Interviewer: The target is a MobF family relaxase from Enterobacterales, possibly just one domain of it: MLSIAPIAGSGAGYYTAQDNYYFLGSMQSRWLGEGAKSLQLEGPVDAFLLDELIAGRLPNGVSLERMEGGINVHRSGYDLTLSAPKSVSVLIALYGESRLLEAHNQAVEVVSREIESLTGTRIMRDGVSQHVHTGKMVAAAFNHDTSRALDPPIHKHLLLLNMTEKEGHWSTLSSD

The starting design is a 68-residue minibinder: MSRPGLFSPAGRRRLRRRADRFYDLIRAIAEGDDDALEEYMELTGAVDDDELRASFLAMRAKFKAANN

Predicted structure:
């Protein structure tokens, strides 16, 4: 099951804070996407760097910030939550071997490849706004540790940041 | 070859179907569907991963033993 919502208002602190409910059970994080690779974002997610990206400030010096009345109105992006159905969570928790627990985490990889293939931006061409696919997402994945099998179903967050790149030009995602 | 926009209705449905298919394959494997196992291995790029196949077969055996 997949849900899509705007990134929560508290930004990176919500997803990385040690006293957050989702974080109390131990959470692993990693950067994902060809856009992230081109910004040299690899491995565990740094909270400061995530906050910068949420604001629209890229580590390569590019800024996607838009100031209106002294307020940054850059939309941060989307929180895509992947939840295993209860029946699948039970199968893995009761009958799965350790290798299969790793395979369950592959859902993020499968879905992330599809998300990236649909990733795009809008361009103006001859006065007409057009959607184009870029294939370059910038995302942060958060996997909740569910070592306690009787807890709620496994949830995986993919924070899709509102940025993409085509031919060296960074822009915001198409909202359509 | 036209692909929908990520947040369009068609794009959202495509993502949900992919996520749902992933989990449906796990359930089908537990229930004895060998074609589902091969589709899972192709979908995840793990075609040559014999340890993963063995893990799925172990899960199937435990599930069948518990549920007759």
């Amino acid at each position: 099951m997949l849900s899509i919502a705007p990134i929560a208002g508290s930004g990176a602190g919500y997803y990385t804070a040690q006293d957050n409910y989702y974080f109390l059970g131990s959470m692993q994080s990693r950067w994902l996407g060809e856009g992230a690779k081109s910004l040299q974002l690899e491995g565990p997610v740094d909270a400061f760097l995530l906050d910068e990206l949420i604001a629209g400030r890229l580590p390569n010096g590019v800024s996607l910030e838009r100031m209106e009345g002294g307020i940054n109105v850059h939309r941060s992006g989307y929180d895509l939550t992947l939840s295993a159905p209860k029946s699948v969570s039970v199968l893995i928790a009761l009958y799965g071997e350790s290798r299969l627990l790793e395979a369950h985490n592959q859902a993020v990889e499968v879905v992330s490849r599809e998300i990236e293939s649909l990733t795009g931006t809008r361009i103006m061409r001859d006065g007409v706004s057009q959607h184009v696919h870029t294939g370059k997402m910038v995302a942060a994945a958060f996997n909740h540790d569910t070592s306690r099998a009787l807890d709620p179903p496994i949830h995986k967050h993919l924070l899709l940041l509102n940025m993409t790149e085509k031919e060296g030009h960074w822009s915001t995602l198409s909202s359509d | 070859m036209s692909r929908p926009g990520l947040f369009s209705p068609a794009g959202r449905r495509r993502l949900r179907r992919r996520a749902d298919r992933f989990y449906d394959l796990i359930r089908a494997i537990a229930e004895g569907d060998d074609d589902a196992l091969e589709e899972y291995m192709e979908l995840t790029g793990a075609v040559d991963d014999d340890e993963l196949r063995a893990s799925f077969l172990a899960m199937r055996a435990k599930f069948k033993a518990a549920n007759n």

What is the site like?

Designer: It is mostly helical, with adjoining strands and loops, and mixes hydrophobic and charged side chains. All the structures and binding effects I describe are computed predictions, not measurements. Each mutant is compared with the template, meaning the best design so far.

Interviewer: Should the binder's Lys62 to Phe mutant bind worse than the template?

Designer: Yes, it is predicted to bind worse. Lys62, in helix 3, rests against the target's Tyr95 and forms a salt bridge with its Glu97. Phe keeps the tyrosine contact but has no charge, and the binder's Ala58 and Ala66 lose contacts too. These losses may add up.

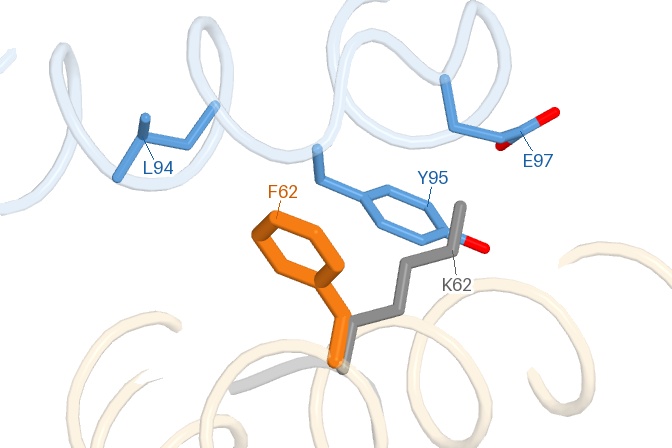
Lys62 to Phe, with the old side chain in gray, the new one in orange, and target residues Leu94, Tyr95 and Glu97 in blue. Dashes in these pictures mark polar contacts in a single prediction; the description keeps to bonds found in a majority of the models.

Interviewer: Does Phe22 to Met with Tyr23 to Ser enhance binding?

Designer: No, predicted binding is about the same. In helix 1, Met22 keeps the target's Ala107 and Val110 but loses Gln106. Tyr23 spreads over the target's Ser83, Ala84, Pro85, Val88 and Ala107, whereas the small serine reaches only Pro85. The contacts don't explain why that costs so little.

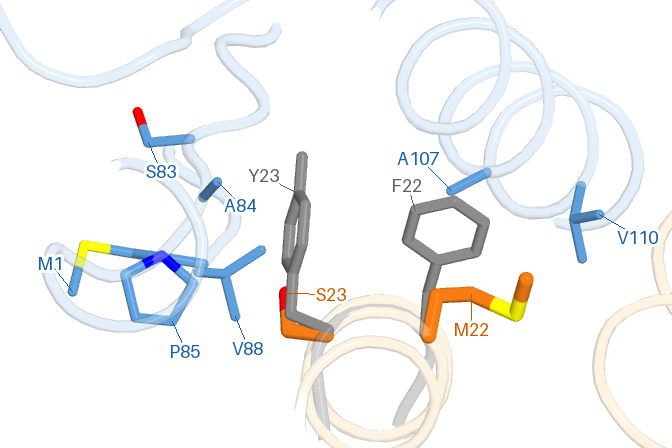
Phe22 to Met and Tyr23 to Ser, near target residues Pro85, Val88, Ala107 and Val110.

Interviewer: Verdict on Arg27 to Leu?

Designer: Neutral, by prediction. This helix 1 arginine hydrogen-bonds to the target's Ser87 and leans on its Val88. Leucine touches both without the hydrogen bond, suggesting that nonpolar contact can serve here.

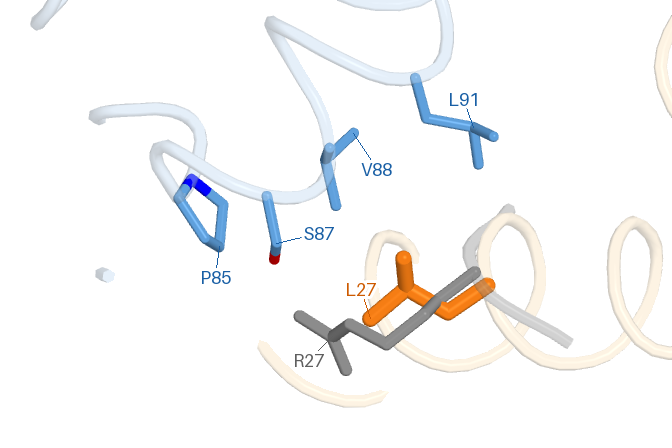
Arg27 to Leu, near target residues Pro85, Ser87, Val88 and Leu91.

Interviewer: What would you expect from Phe7 to Asn with Arg14 to His?

Designer: Expect weaker binding, likely. The binder's loop residue Phe7 lies against the target's Tyr78, Leu173 and Ser175, and Asn retains only Tyr78. In helix 1, His14 replaces a salt bridge to the target's Glu114 with a hydrogen bond and no longer reaches Leu118. Either substitution could be responsible.

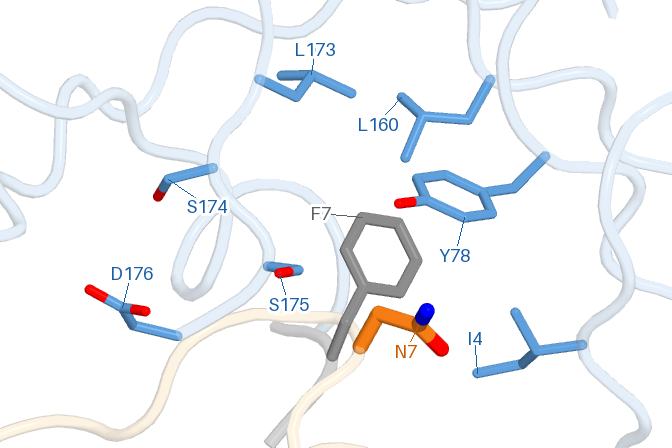
Phe7 to Asn, near target residues Tyr78, Leu173 and Ser175.

Interviewer: Should Arg14 to Glu, on its own, bind worse than the template?

Designer: Yes, far worse in the prediction. Arginine pairs with the target's Glu114 and touches its Leu118, while glutamate finds no lasting partner. The likely cause is that attraction to Glu114 becomes repulsion. The binder's Pro4 and Ser8 also lose backbone hydrogen bonds to the target.

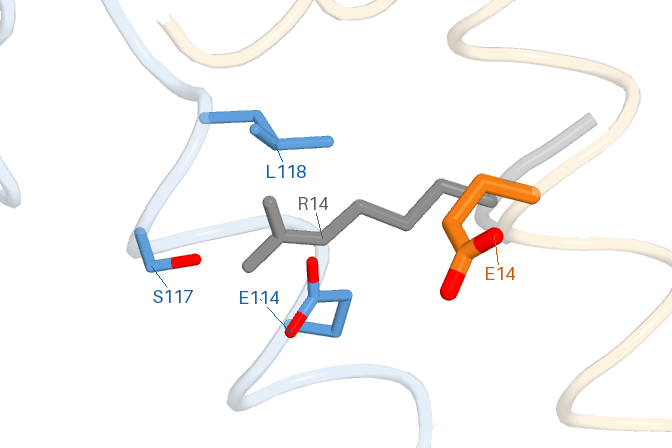
Arg14 to Glu, near target residues Glu114, Ser117 and Leu118.

Interviewer: Does Arg27 to Ser with Met59 to Tyr enhance binding?

Designer: No, it sharply reduces predicted binding. Ser27 hardly reaches the target's Ser87 and Val88, which arginine engages. In helix 3, Met59 fits among the target's Leu91, Tyr95 and Leu100, and the stiffer tyrosine loses Tyr95. Lost reach at one position or awkward bulk at the other could explain it.

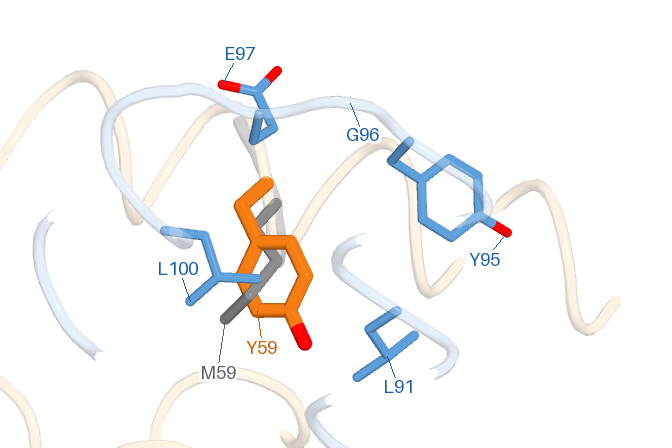
Met59 to Tyr, near target residues Leu91, Tyr95 and Leu100.

Interviewer: Verdict on Leu15 to Trp with Ala30 to Val?

Designer: Detrimental, as modelled. Both sit in helix 1. Leu15 meets the target's Leu2, Glu114, Ile115 and Leu118, and tryptophan trades Leu118 for Ile4. Val30 touches the target's Leu91, as alanine does. The binder's Phe22 and Tyr23 both shed contacts, so the added bulk may shift the helix.

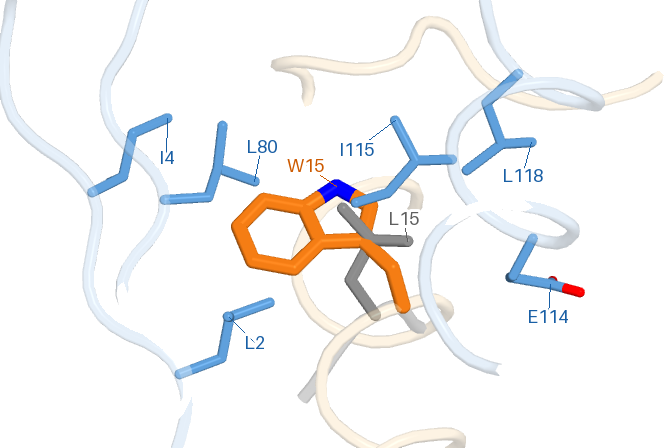
Leu15 to Trp, near target residues Leu2, Ile4, Ile115 and Leu118.

Interviewer: What would you expect from Ala30 to Gly with Lys62 to Met?

Designer: Expect weaker binding, probably. Glycine removes the methyl group that meets the target's Leu91, and it generally destabilizes helices. Met62 stays on the target's Tyr95 but cannot form the salt bridge with Glu97. Their effects can't be separated here.

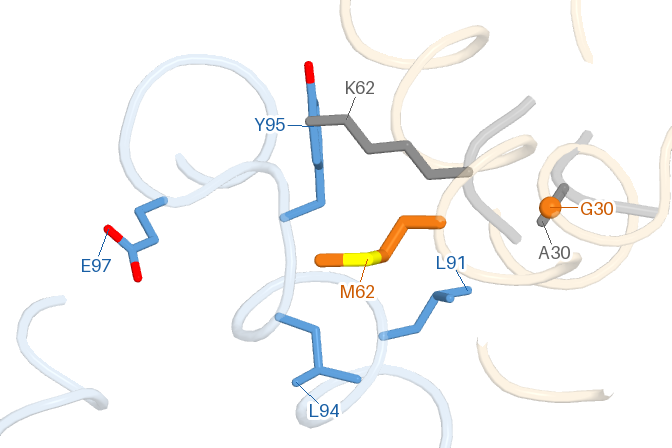
Ala30 to Gly and Lys62 to Met, near target residues Leu91, Tyr95 and Glu97.

Interviewer: Should Lys62 to Gly with Phe63 to Trp bind worse than the template?

Designer: No, it is predicted to bind about the same, so the starting design remains the template. Gly62 gives up the salt bridge to the target's Glu97 and only grazes Tyr95. Next door in helix 3, Trp63 keeps phenylalanine's contacts with the target's Leu91 and Tyr95. The larger ring might compensate, but in any case that salt bridge appears dispensable in this setting.

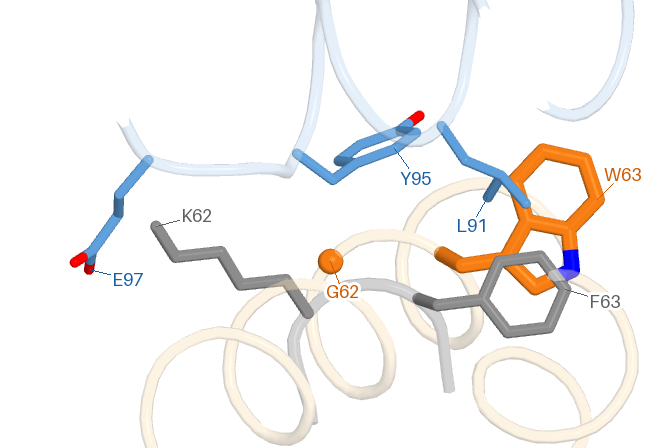
Lys62 to Gly and Phe63 to Trp, near target residues Leu91, Tyr95 and Glu97.

Interviewer: Does Gly5 to Lys enhance binding?

Designer: Yes, it enhances predicted binding, and this mutant becomes the template. The loop glycine makes only glancing contact, whereas lysine lies against the target's His131. That packing may outweigh the nearby positive charge of the target's Arg122 and the contacts lost by the binder's Phe7 and Ser8, though it is only a partial explanation.

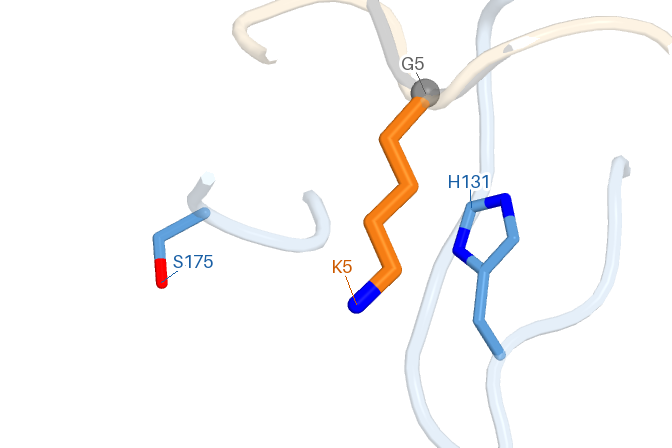
Gly5 to Lys, near target residues His131 and Ser175.

Interviewer: Verdict on Leu6 to Arg with Leu43 to Val?

Designer: Strongly detrimental, by prediction. The loop's Leu6 nestles against the target's Ile115 and Leu118. Arginine leaves Ile115 for the target's Leu160 and Leu173, and the binder's Arg3 and Pro4 lose hydrogen bonds. In helix 2, Val43 keeps the target's Val110 and adds a backbone hydrogen bond to its Arg113. I suspect the charge placed among leucines, but neither substitution is isolated.

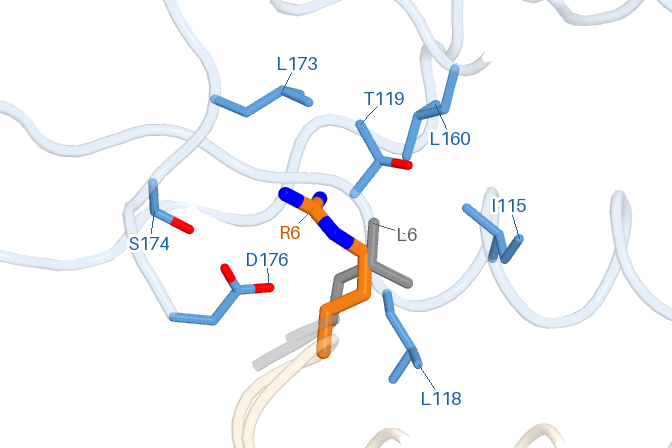
Leu6 to Arg, near target residues Ile115, Leu118, Leu160 and Leu173.

Interviewer: What would you expect from Ala19 to Leu with Phe63 to Tyr?

Designer: Expect stronger binding, probably, and both join Lys5 in the template. Ala19, in helix 1, scarcely reaches the target, while leucine extends to its Met1, Leu2, Leu82 and Val111, apparently filling a hydrophobic gap. Tyr63 keeps the ring against the target's Leu91 and Tyr95. The binder's Asp20 and Tyr23 also gain hydrogen bonds. Position 19 changes more visibly, but the credit belongs to the pair.

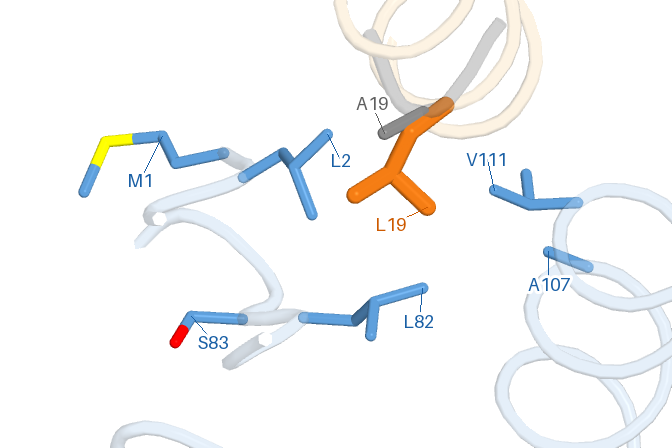
Ala19 to Leu, near target residues Met1, Leu2, Leu82 and Val111.

Interviewer: Should Leu15 to Ile with Thr44 to Ile bind worse than that template?

Designer: No, it is predicted to bind better, and both are carried forward. Ile15 keeps leucine's target partners, Leu2, Glu114, Ile115 and Leu118. In helix 2, Thr44 touches the target's Gln106, and isoleucine adds Ala107. The binder's Ile26 also gains the target's Leu91. A closer nonpolar fit is plausible, through either substitution or both.

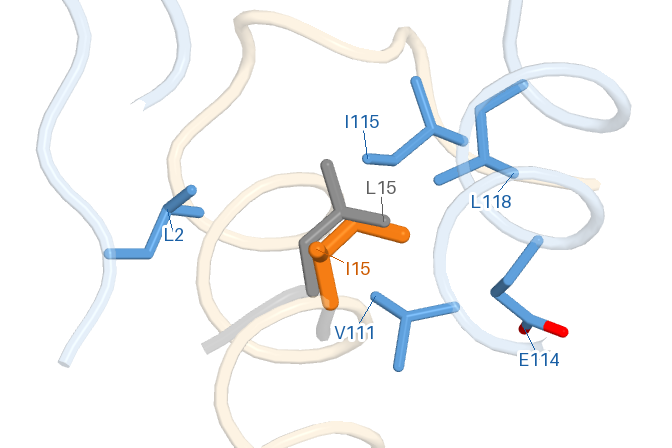
Leu15 to Ile, near target residues Leu2, Glu114, Ile115 and Leu118.

Interviewer: Does Met59 to Leu enhance binding?

Designer: No, computed binding is essentially unaltered, so methionine stays. Leucine holds the target's Tyr95 and Leu100 but lets go of Leu91 and Gly96. The binder's Glu51 and Ser55 pick up contacts, which may offset that loss.

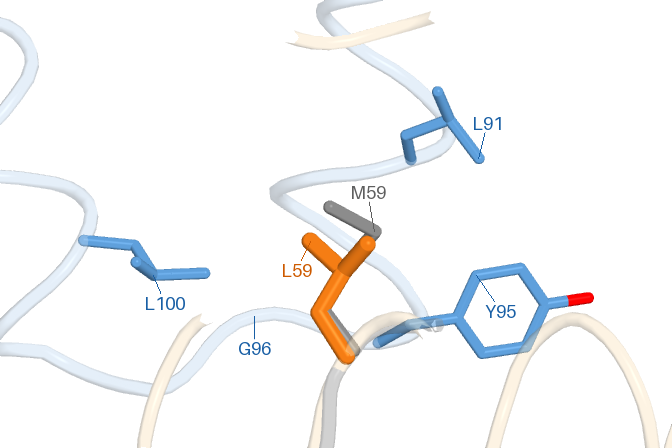
Met59 to Leu, near target residues Leu91, Tyr95, Gly96 and Leu100.

Interviewer: Verdict on Leu19 to Ile with Ala30 to Leu?

Designer: Detrimental, by a large predicted margin. Ile19 retains the target's Leu82 and Val111 and adds Leu2, and Leu30 still meets its Leu91. Between them, however, the binder's Tyr23 loses hydrogen bonds to the backbone of the target's Ser83 and Ala84, and the binder's Ile26 comes off Leu91. Altered branching or extra bulk may unseat helix 1.

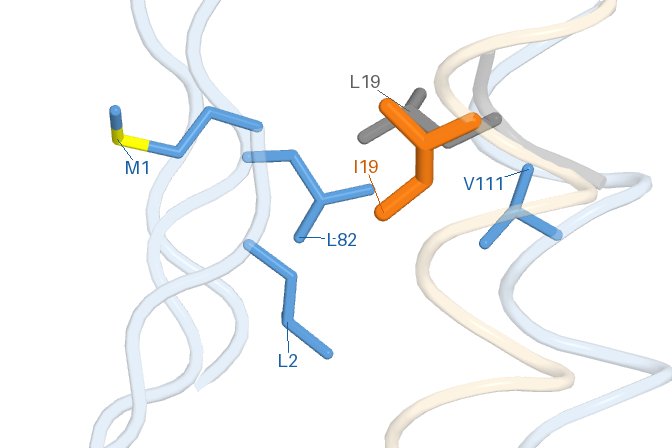
Leu19 to Ile, near target residues Met1, Leu2, Leu82 and Val111.

Interviewer: Which design comes out best overall?

Designer: The one combining Gly5 to Lys, Leu15 to Ile, Ala19 to Leu, Thr44 to Ile and Phe63 to Tyr. It is predicted to bind far better than the start, with a confidently modelled interface. Its sequence is: MSRPKLFSPAGRRRIRRRLDRFYDLIRAIAEGDDDALEEYMELIGAVDDDELRASFLAMRAKYKAANN

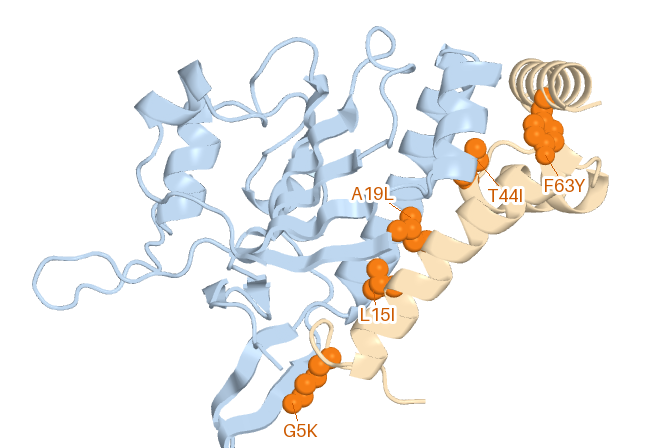
The final complex, with the target in pale blue, the binder in pale orange, and side chains that differ from the start as orange spheres.

Interviewer: So what does this target want from a binder?

Designer: The predictions favor a well-fitted hydrophobic face on helix 1, with Ile15 and Leu19 against the target's Leu2, Leu82, Val111 and Ile115, and a positive Arg14 facing its Glu114. They also favor Lys5 beside the target's His131, nonpolar Leu6 and Phe7 in the binder's loop, and Ile44 in helix 2.

On helix 3, they favor methionine or leucine at 59 and an aromatic ring at 63, both against the target's Tyr95. Lysine is a reasonable choice at 62, although its salt bridge is absent from the final model. The binder's positions 22, 23 and 27 tolerate some change.

The clearest things to avoid in the binder are a negative charge at 14 and phenylalanine at 62. The predictions also caution against arginine at 6, tryptophan at 15, isoleucine at 19, serine at 27, tyrosine at 59, and replacing Ala30, though each of those warnings rests on paired substitutions.